# Reshaping a nanobody against phosphopantetheine adenylyltransferase

The starting design was a 118-residue nanobody with no reliably predicted position on its target, phosphopantetheine adenylyltransferase, an enzyme of coenzyme A biosynthesis. All structures and binding changes here were computed rather than measured, and reflect how a predictive model rated each variant's interface.

Target sequence: MIVAICPGTFDPITNGHLDVIKRASRHFDRFIVGVAARADKLPLFDLQERVHMVKTATDCLPNVDVESFDTLLVEFAKSVGATAIVKGLRAISDFEYEFQMAQINQAMGEEIETFFMMASAEYTFVSSSAVREVASYGGSIRGLVPVEIERELADMFNRKFSSLEKGAV

Starting nanobody: EVQLVESGGGLVQPGRSLTLSCAASGFTFSRYIMGWYRQAPGKQRELVAAIQGDGPFYADSVKGRFTISRDNAKNSIYLQMNSLRPEDTALYYCARLSSDYDYRSVVWGQGTQVTVSS

In silico complex, binder last:
């Protein structure tokens, strides 16, 4: 049994993320989408919102589970019995950093391998930050996020940005 | 709010030793991978050493010569650099490595210069 994890903040999950999850999960017996509780900047969506969206988007995938974690990635991988970390890449410049991270993680957990999957050309420019930026200007998120969460996510964006506007003087 | 402050750089002769320090503030220090990078003139910034918990990683070019260590009580990491060579000359950066899987979330210090020459 080969168990893999695919970590991310997913603030929110995008079609780029879903593409990698769908394509990678076929190669493992169990595939765990790990939603990181911690982020360097405060996420727009809280942990439960992000977990909910990921679960909804991946519900149709039979071998995909969703779990949150607040530990180091290698510790999370060990706790779920994963021996593979899967990361999506959008550009070659991302690879050098991700390769360094993979070397660090392997040194800490020698049984854990990192696999990279290149983003489909269609999703090269789709990122969570791009989705948040488009939404902040009132733009449509159609085609950027999984269709299963599109309406709910649009409503959530409206509430979040309305609250931020009320906080301004 | 997140700050990384390097110190300990300087001019040293080949074969000598130097210890770099990095004091961190503004985040939960013990939960992050911390690292040292270096950038020589005209070169790309490269990872030198990293530490996750107590487990170190070293680039091949420094393995056996450099030692990274971590003191969570002082929110600090250190780089002991032994048997220094002219090719170790670079601006050395402390880094907090990403917890959110976005390359741009790496936090950098301002750097401390190490120059190895006779």
């Amino acid at each position: 049994m080969i168990v893999a994890i695919c970590p991310g903040t997913f603030d929110p999950i995008t079609n780029g993320h879903l593409d990698v999850i769908k394509r990678a999960s076929r190669h493992f017996d169990r595939f765990i989408v790990g939603v990181a509780a911690r982020a360097d900047k405060l996420p727009l969506f809280d942990l439960q919102e992000r977990v909910h969206m990921v679960k909804t988007a991946t519900d149709c995938l039979p071998n995909v589970d969703v779990e949150s974690f607040d530990t180091l990635l290698v510790e999370f991988a060990k706790s779920v019995g994963a021996t593979a970390i899967v990361k999506g890449l959008r550009a070659i410049s991302d690879f050098e950093y991700e390769f360094q991270m993979a070397q660090i993680n392997q040194a800490m957990g020698e049984e854990i391998e990192t696999f990279f999957m290149m983003a489909s050309a269609e999703y090269t420019f789709v990122s969570s930050s791009a989705v948040r930026e488009v939404a902040s200007y009132g733009g449509s998120i159609r085609g950027l996020v999984p269709v299963e969460i599109e309406r709910e996510l649009a409503d959530m964006f409206n509430r979040k940005f309305s609250s931020l506007e009320k906080g301004a003087v | 709010e997140v700050q990384l402050v390097e110190s300990g750089g300087g001019l040293v002769q080949p074969g000598r030793s130097l210890t770099l320090s990095c004091a961190a503030s503004g985040f939960t220090f013990s939960r992050y991978i911390m690292g040292w990078y270096r950038q020589a003139p005209g070169k790309q910034r490269e990872l030198v050493a990293a530490i996750q918990g107590d487990g170190p990683f070293y680039a091949d070019s420094v393995k056996g010569r450099f030692t990274i260590s971590r003191d969570n009580a002082k929110n600090s990491i250190y780089l002991q650099m032994n048997s220094l060579r002219p090719e170790d000359t670079a601006l050395y950066y402390c880094a907090r490595l990403s917890s959110d899987y976005d390359y741009r979330s790496v936090v950098w210090g301002q750097g401390t210069q190490v120059t190895v020459s006779s």

Residues are numbered sequentially along each chain, without an antibody numbering scheme. Each step mutated the parent, meaning the best design up to that point.

## CDR3 and its neighbouring loops

Step 1 made S98W in CDR3, the third binding loop, and the variant underperformed the parent in silico. Tryptophan offers far more surface to bury than serine, but neither design docked convincingly, so no contact could explain the result.

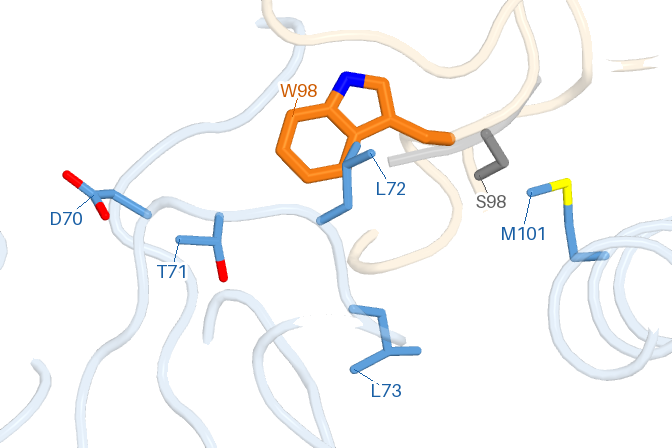
S98W with the old binder laid onto the new pose, showing the old side chain in gray, the new in orange, and target residues including Leu72, Leu73 and Met101 in blue. Each close-up shows one of several predicted models, with close polar atoms joined by dashes; some don't hold up in repeat predictions, and the text doesn't count them.

With L97R+D100E in step 2, the modelled interaction got weaker. The pair put a positive charge in place of a hydrophobic CDR3 residue and lengthened an acidic one, and the binder's placement stayed uncertain.

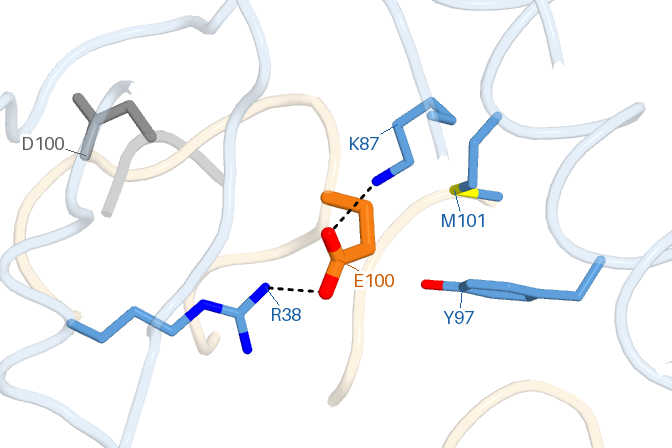
D100E near target Arg38, Lys87, Tyr97 and Met101, with the old binder laid onto the new pose.

Step 3, G53I+L97R, was predicted to bind more weakly. The same arginine now accompanied a branched side chain in CDR2. Arg97 was never tried alone in the binder, so its share of the loss is unknown.

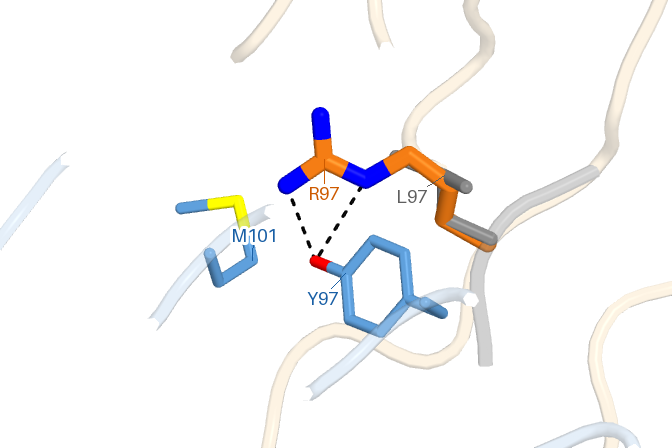
L97R beside target Tyr97 and Met101, with the old binder superimposed on the new pose.

G55W+Y101V, in step 4, was predicted to destabilize the complex. Adding an aromatic ring to CDR2 while removing one from CDR3 produced no dependable binding mode.

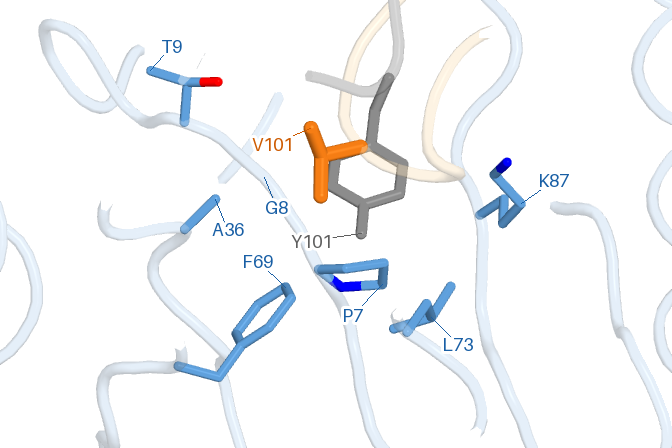
Y101V among target residues including Pro7, Gly8, Thr9 and Lys87.

Step 5 tried R31Q+F57T, which underperformed in silico. CDR1 gave up a positive charge and CDR2 an aromatic ring, but the structure was too uncertain to show which mattered.

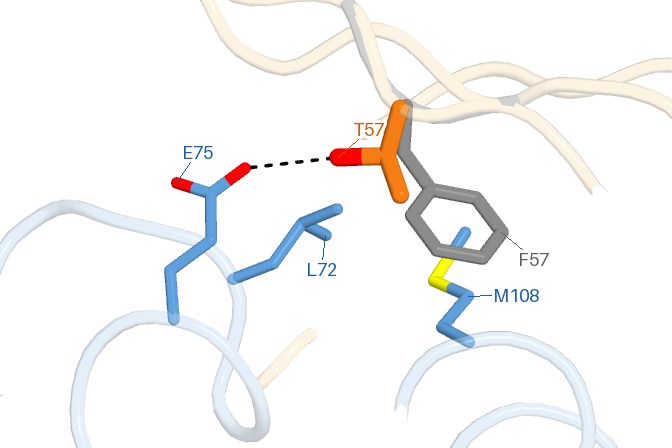
F57T near target Leu72, Glu75 and Met108, with the old binder laid onto the new pose.

## Around CDR2

In step 6, G55F alone weakened the modelled interaction. Together with the earlier tryptophan, this suggested that a large ring did not suit binder position 55 in the starting design, although there were no trustworthy contacts to confirm it.

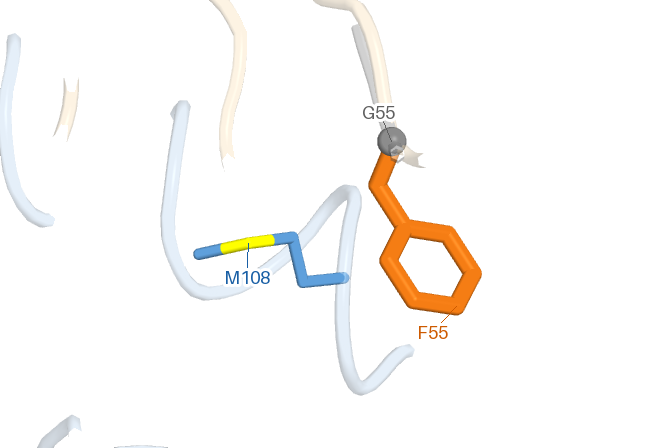
G55F beside target Met108.

Step 7 introduced Q52T+Y101H and was predicted to bind more weakly. Both side chains became smaller while remaining polar, and the docking was still unresolved. The starting design remained the parent.

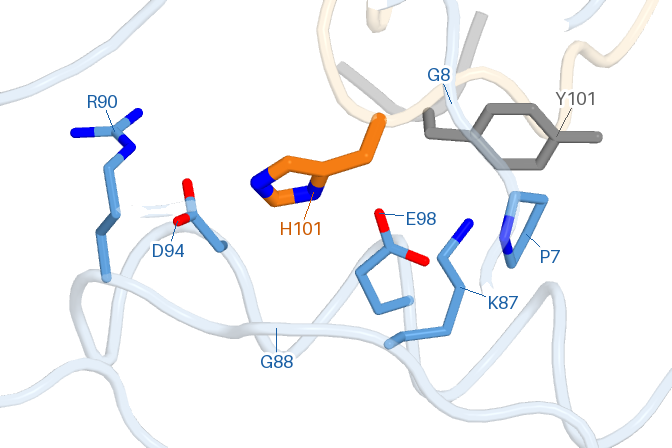
Y101H among target residues including Pro7, Lys87, Arg90 and Glu98.

Step 8 made Q52G, and the variant was predicted to bind far more tightly. The nanobody now took up a well-defined position, in which its Gly52 only grazed target Leu72 and Met108. Since glycine contributed so little contact itself, the benefit probably came from removing an obstructing side chain or freeing the backbone, allowing the other loops to reach the target. This variant became the parent.

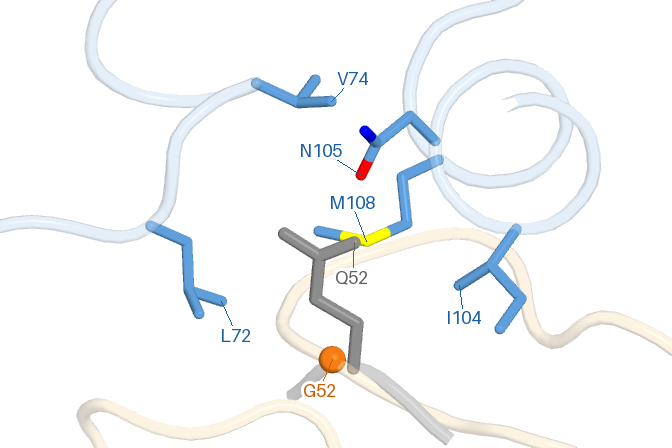
Q52G facing target Leu72, Val74, Ile104, Asn105 and Met108.

## CDR3 and the target's polar residues

D100S+R104S, in step 9, underperformed the new parent in silico. Binder Asp100 had hydrogen-bonded to target Thr9, whereas serine merely brushed Thr9 and Lys87. Binder Arg104 had formed a salt bridge with target Asp94 and lain against Tyr97, and its short replacement found no lasting partner.

Elsewhere, binder Arg31 lost its hydrogen bond to the target's Asp70 backbone, and binder Tyr103 let go of target Arg132. New packing of binder Tyr101 against target Met101 apparently did not compensate.

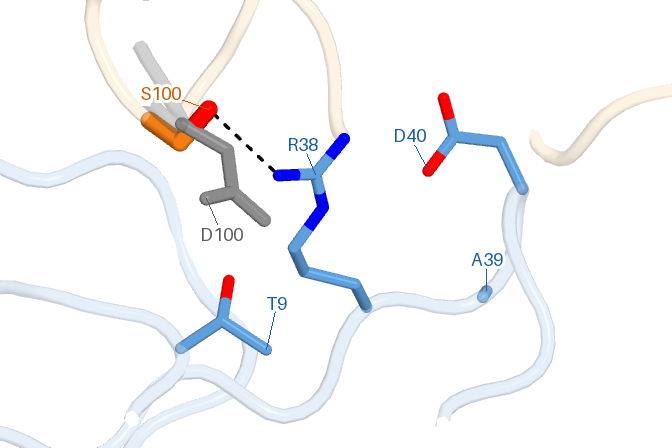
D100S near target Thr9, Arg38, Ala39 and Asp40.

Step 10, D100P, was predicted to destabilize the complex severely. The binder no longer had a credible placement. Proline cannot reproduce the aspartate's hydrogen bond to target Thr9, and its ring restricts the backbone, so it may have cost both a contact and the shape of the loop.

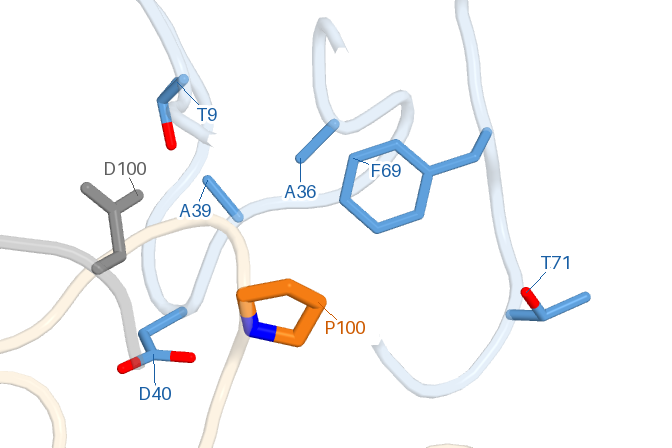
D100P laid onto the parent's pose, near target residues including Thr9, Ala36, Asp40 and Phe69.

With S98D+S105A in step 11, the modelled interaction got much weaker. Binder position 98 kept its backbone hydrogen bond to target Tyr97 but traded a hydrogen bond with target Asp40 for a salt bridge with Arg38. At binder position 105, alanine lost the serine's faint contact with Asp40. Binder Arg31 also stopped resting against target Arg38, and binder Tyr103 again parted from target Arg132. Placing a carboxylate near the acidic Asp40 may have unsettled this network, a reminder to judge a new salt bridge alongside whatever it displaces.

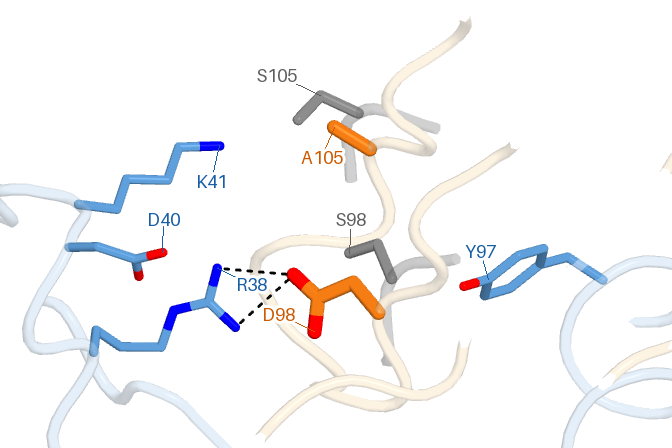
S98D+S105A with target Arg38, Asp40, Lys41 and Tyr97.

## The pocket around target His17

Step 12 combined R31S+Y101W and was predicted to bind more weakly. Binder Tyr101 had scarcely reached target Lys87, whereas tryptophan nestled against His17, Val20, Lys87 and Gly88 and hydrogen-bonded to the Pro7 backbone. Its neighbours gained packing too, Asp100 against target Gly8 and Thr9, and Asp102 against target His17.

In CDR1, Ser31 kept the hydrogen bond to the target's Asp70 backbone but lacked the arginine's salt bridge with Asp70 and its packing against target Arg38. Those losses may have outweighed the fuller pocket, even though serine removed a close approach between positive charges. The parent still carried only Q52G.

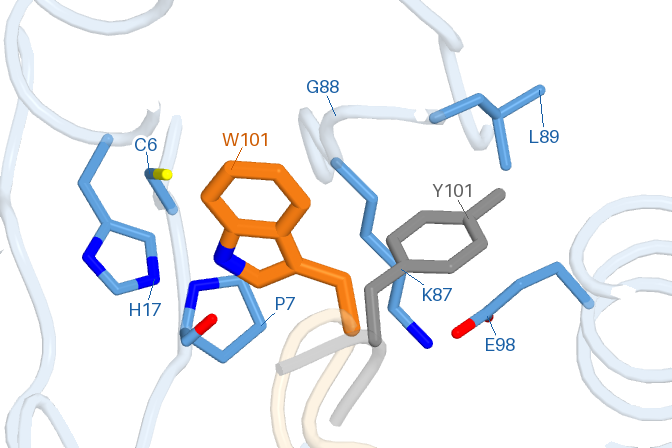
Y101W among target residues including Pro7, His17, Lys87 and Gly88, with the old binder laid onto the new pose.

Y101W+Y103D, in step 13, outperformed the parent in silico. Binder Trp101 made the same pocket contacts and also reached target Cys6. Its indole suited the site, offering a broad face for packing and an NH able to bond to a backbone carbonyl. Binder Tyr103 had hydrogen-bonded to target Asp11 and Arg132 and leaned on the latter, while Asp103 formed salt bridges with the target's positively charged Lys41 and Arg132.

Binder Tyr32 and Asp102 gained packing against target Asp40 and His17, respectively, and binder Asp100 bonded to the target's Thr9 backbone. A hydrogen bond from binder Tyr37 to target Gln100 disappeared, as did a salt bridge from binder Asp54 to target Lys78. The contrast with step 12 could reflect keeping Arg31, adding Asp103, or both, so tryptophan alone could not take the credit. Both mutations were carried forward.

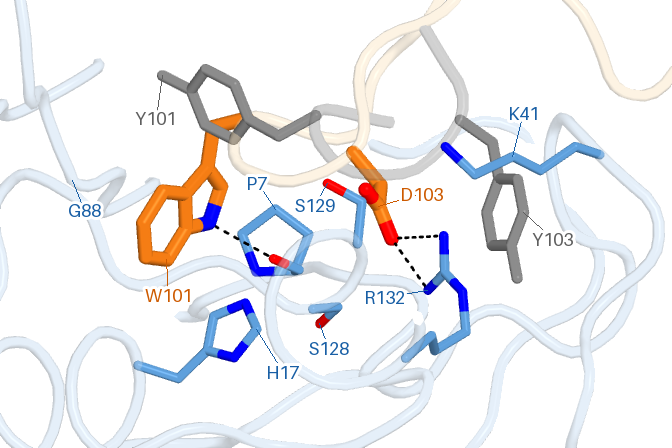
Y101W+Y103D with target residues including Pro7, His17, Lys41 and Arg132.

Step 14 made G52L+W101L, and predicted binding became far weaker. The defined pose was lost, and with it any clear sign of the pocket contacts. Leucine at binder position 52 may have crowded target Leu72 and Met108, while at 101 it lacked the indole's breadth and hydrogen-bond donor. Either change could have been responsible.

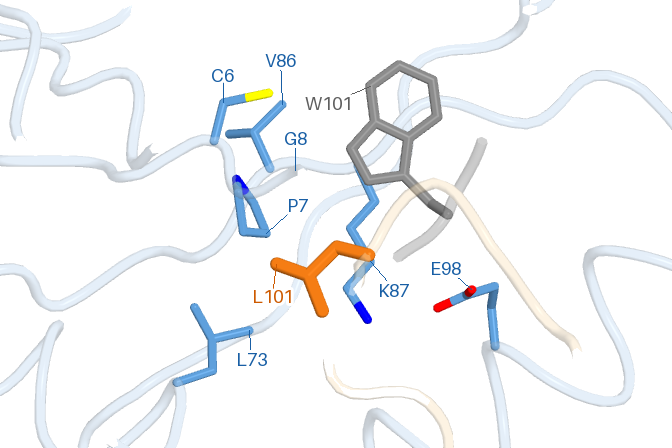
W101L laid onto the parent's pose, among target residues including Cys6, Pro7, Val86 and Lys87.

## CDR2 and the helix around target Ile104

In step 15, G55A+F57W was predicted to stabilize the complex. Binder Gly55 had only skimmed target Ala107 and Met108, and alanine's methyl group now packed against both. Binder Trp57 kept the phenylalanine's contacts with target Gln103 and Ile104, extended to Gln100, and added a hydrogen bond to Gln103. Framework Leu47 lost its packing against target Ile104, but the pair seemed to cover the helix better overall. Both mutations were kept, with their separate contributions unresolved.

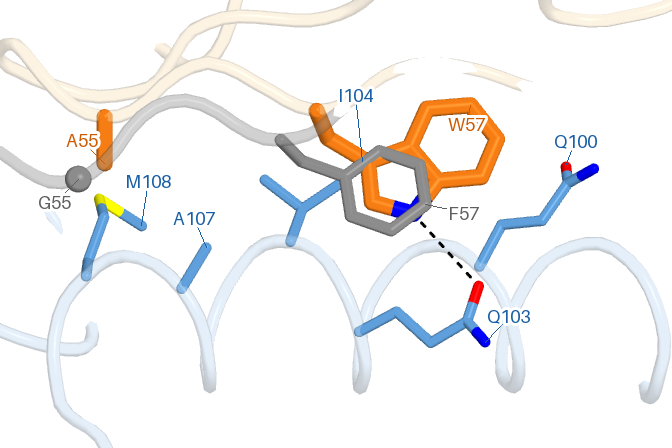
G55A+F57W against target Gln100, Gln103, Ile104, Ala107 and Met108.

## The whole interface

The best design carried Q52G+G55A+F57W+Y101W+Y103D. It had a confidently modelled interface and was predicted to bind far more tightly than the starting nanobody.

Final nanobody: EVQLVESGGGLVQPGRSLTLSCAASGFTFSRYIMGWYRQAPGKQRELVAAIGGDAPWYADSVKGRFTISRDNAKNSIYLQMNSLRPEDTALYYCARLSSDWDDRSVVWGQGTQVTVSS

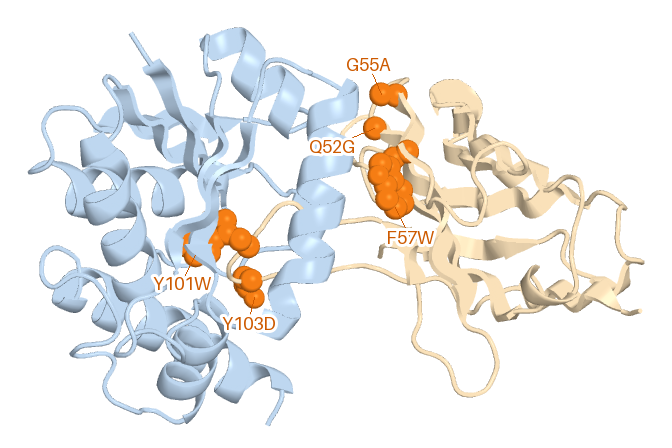
The final complex, with the target in pale blue, the binder in pale orange and the side chains that differ from the start as orange spheres.

Along the target helix from Gln100 to Met108, the predictions favored a closely fitted CDR2, with glycine at 52, a small hydrophobic residue at 55 and a broad, hydrogen-bonding aromatic at 57. Of these, only glycine's benefit was shown in isolation. Binder Ile33, Ala50 and Leu97 added nonpolar packing on the same helix.

In CDR3, they favored tryptophan at 101 in the His17 pocket, surrounded by acidic residues: Asp100 for target Thr9, Asp102 for target Arg90, His17 and Ser128, and Asp103 for target Lys41 and Arg132. Arginines met the target's acids, with binder Arg31 at Asp70, Arg96 at Asp40, and Arg104 at Asp94 and Glu98.

The predictions argued against proline at binder position 100 and, at least in the starting design, large rings at 55 or 98. Paired mutations also cautioned against bulk at 52, an acid at 98, smaller residues at 101, and trimming Arg31 or Arg104 to serine.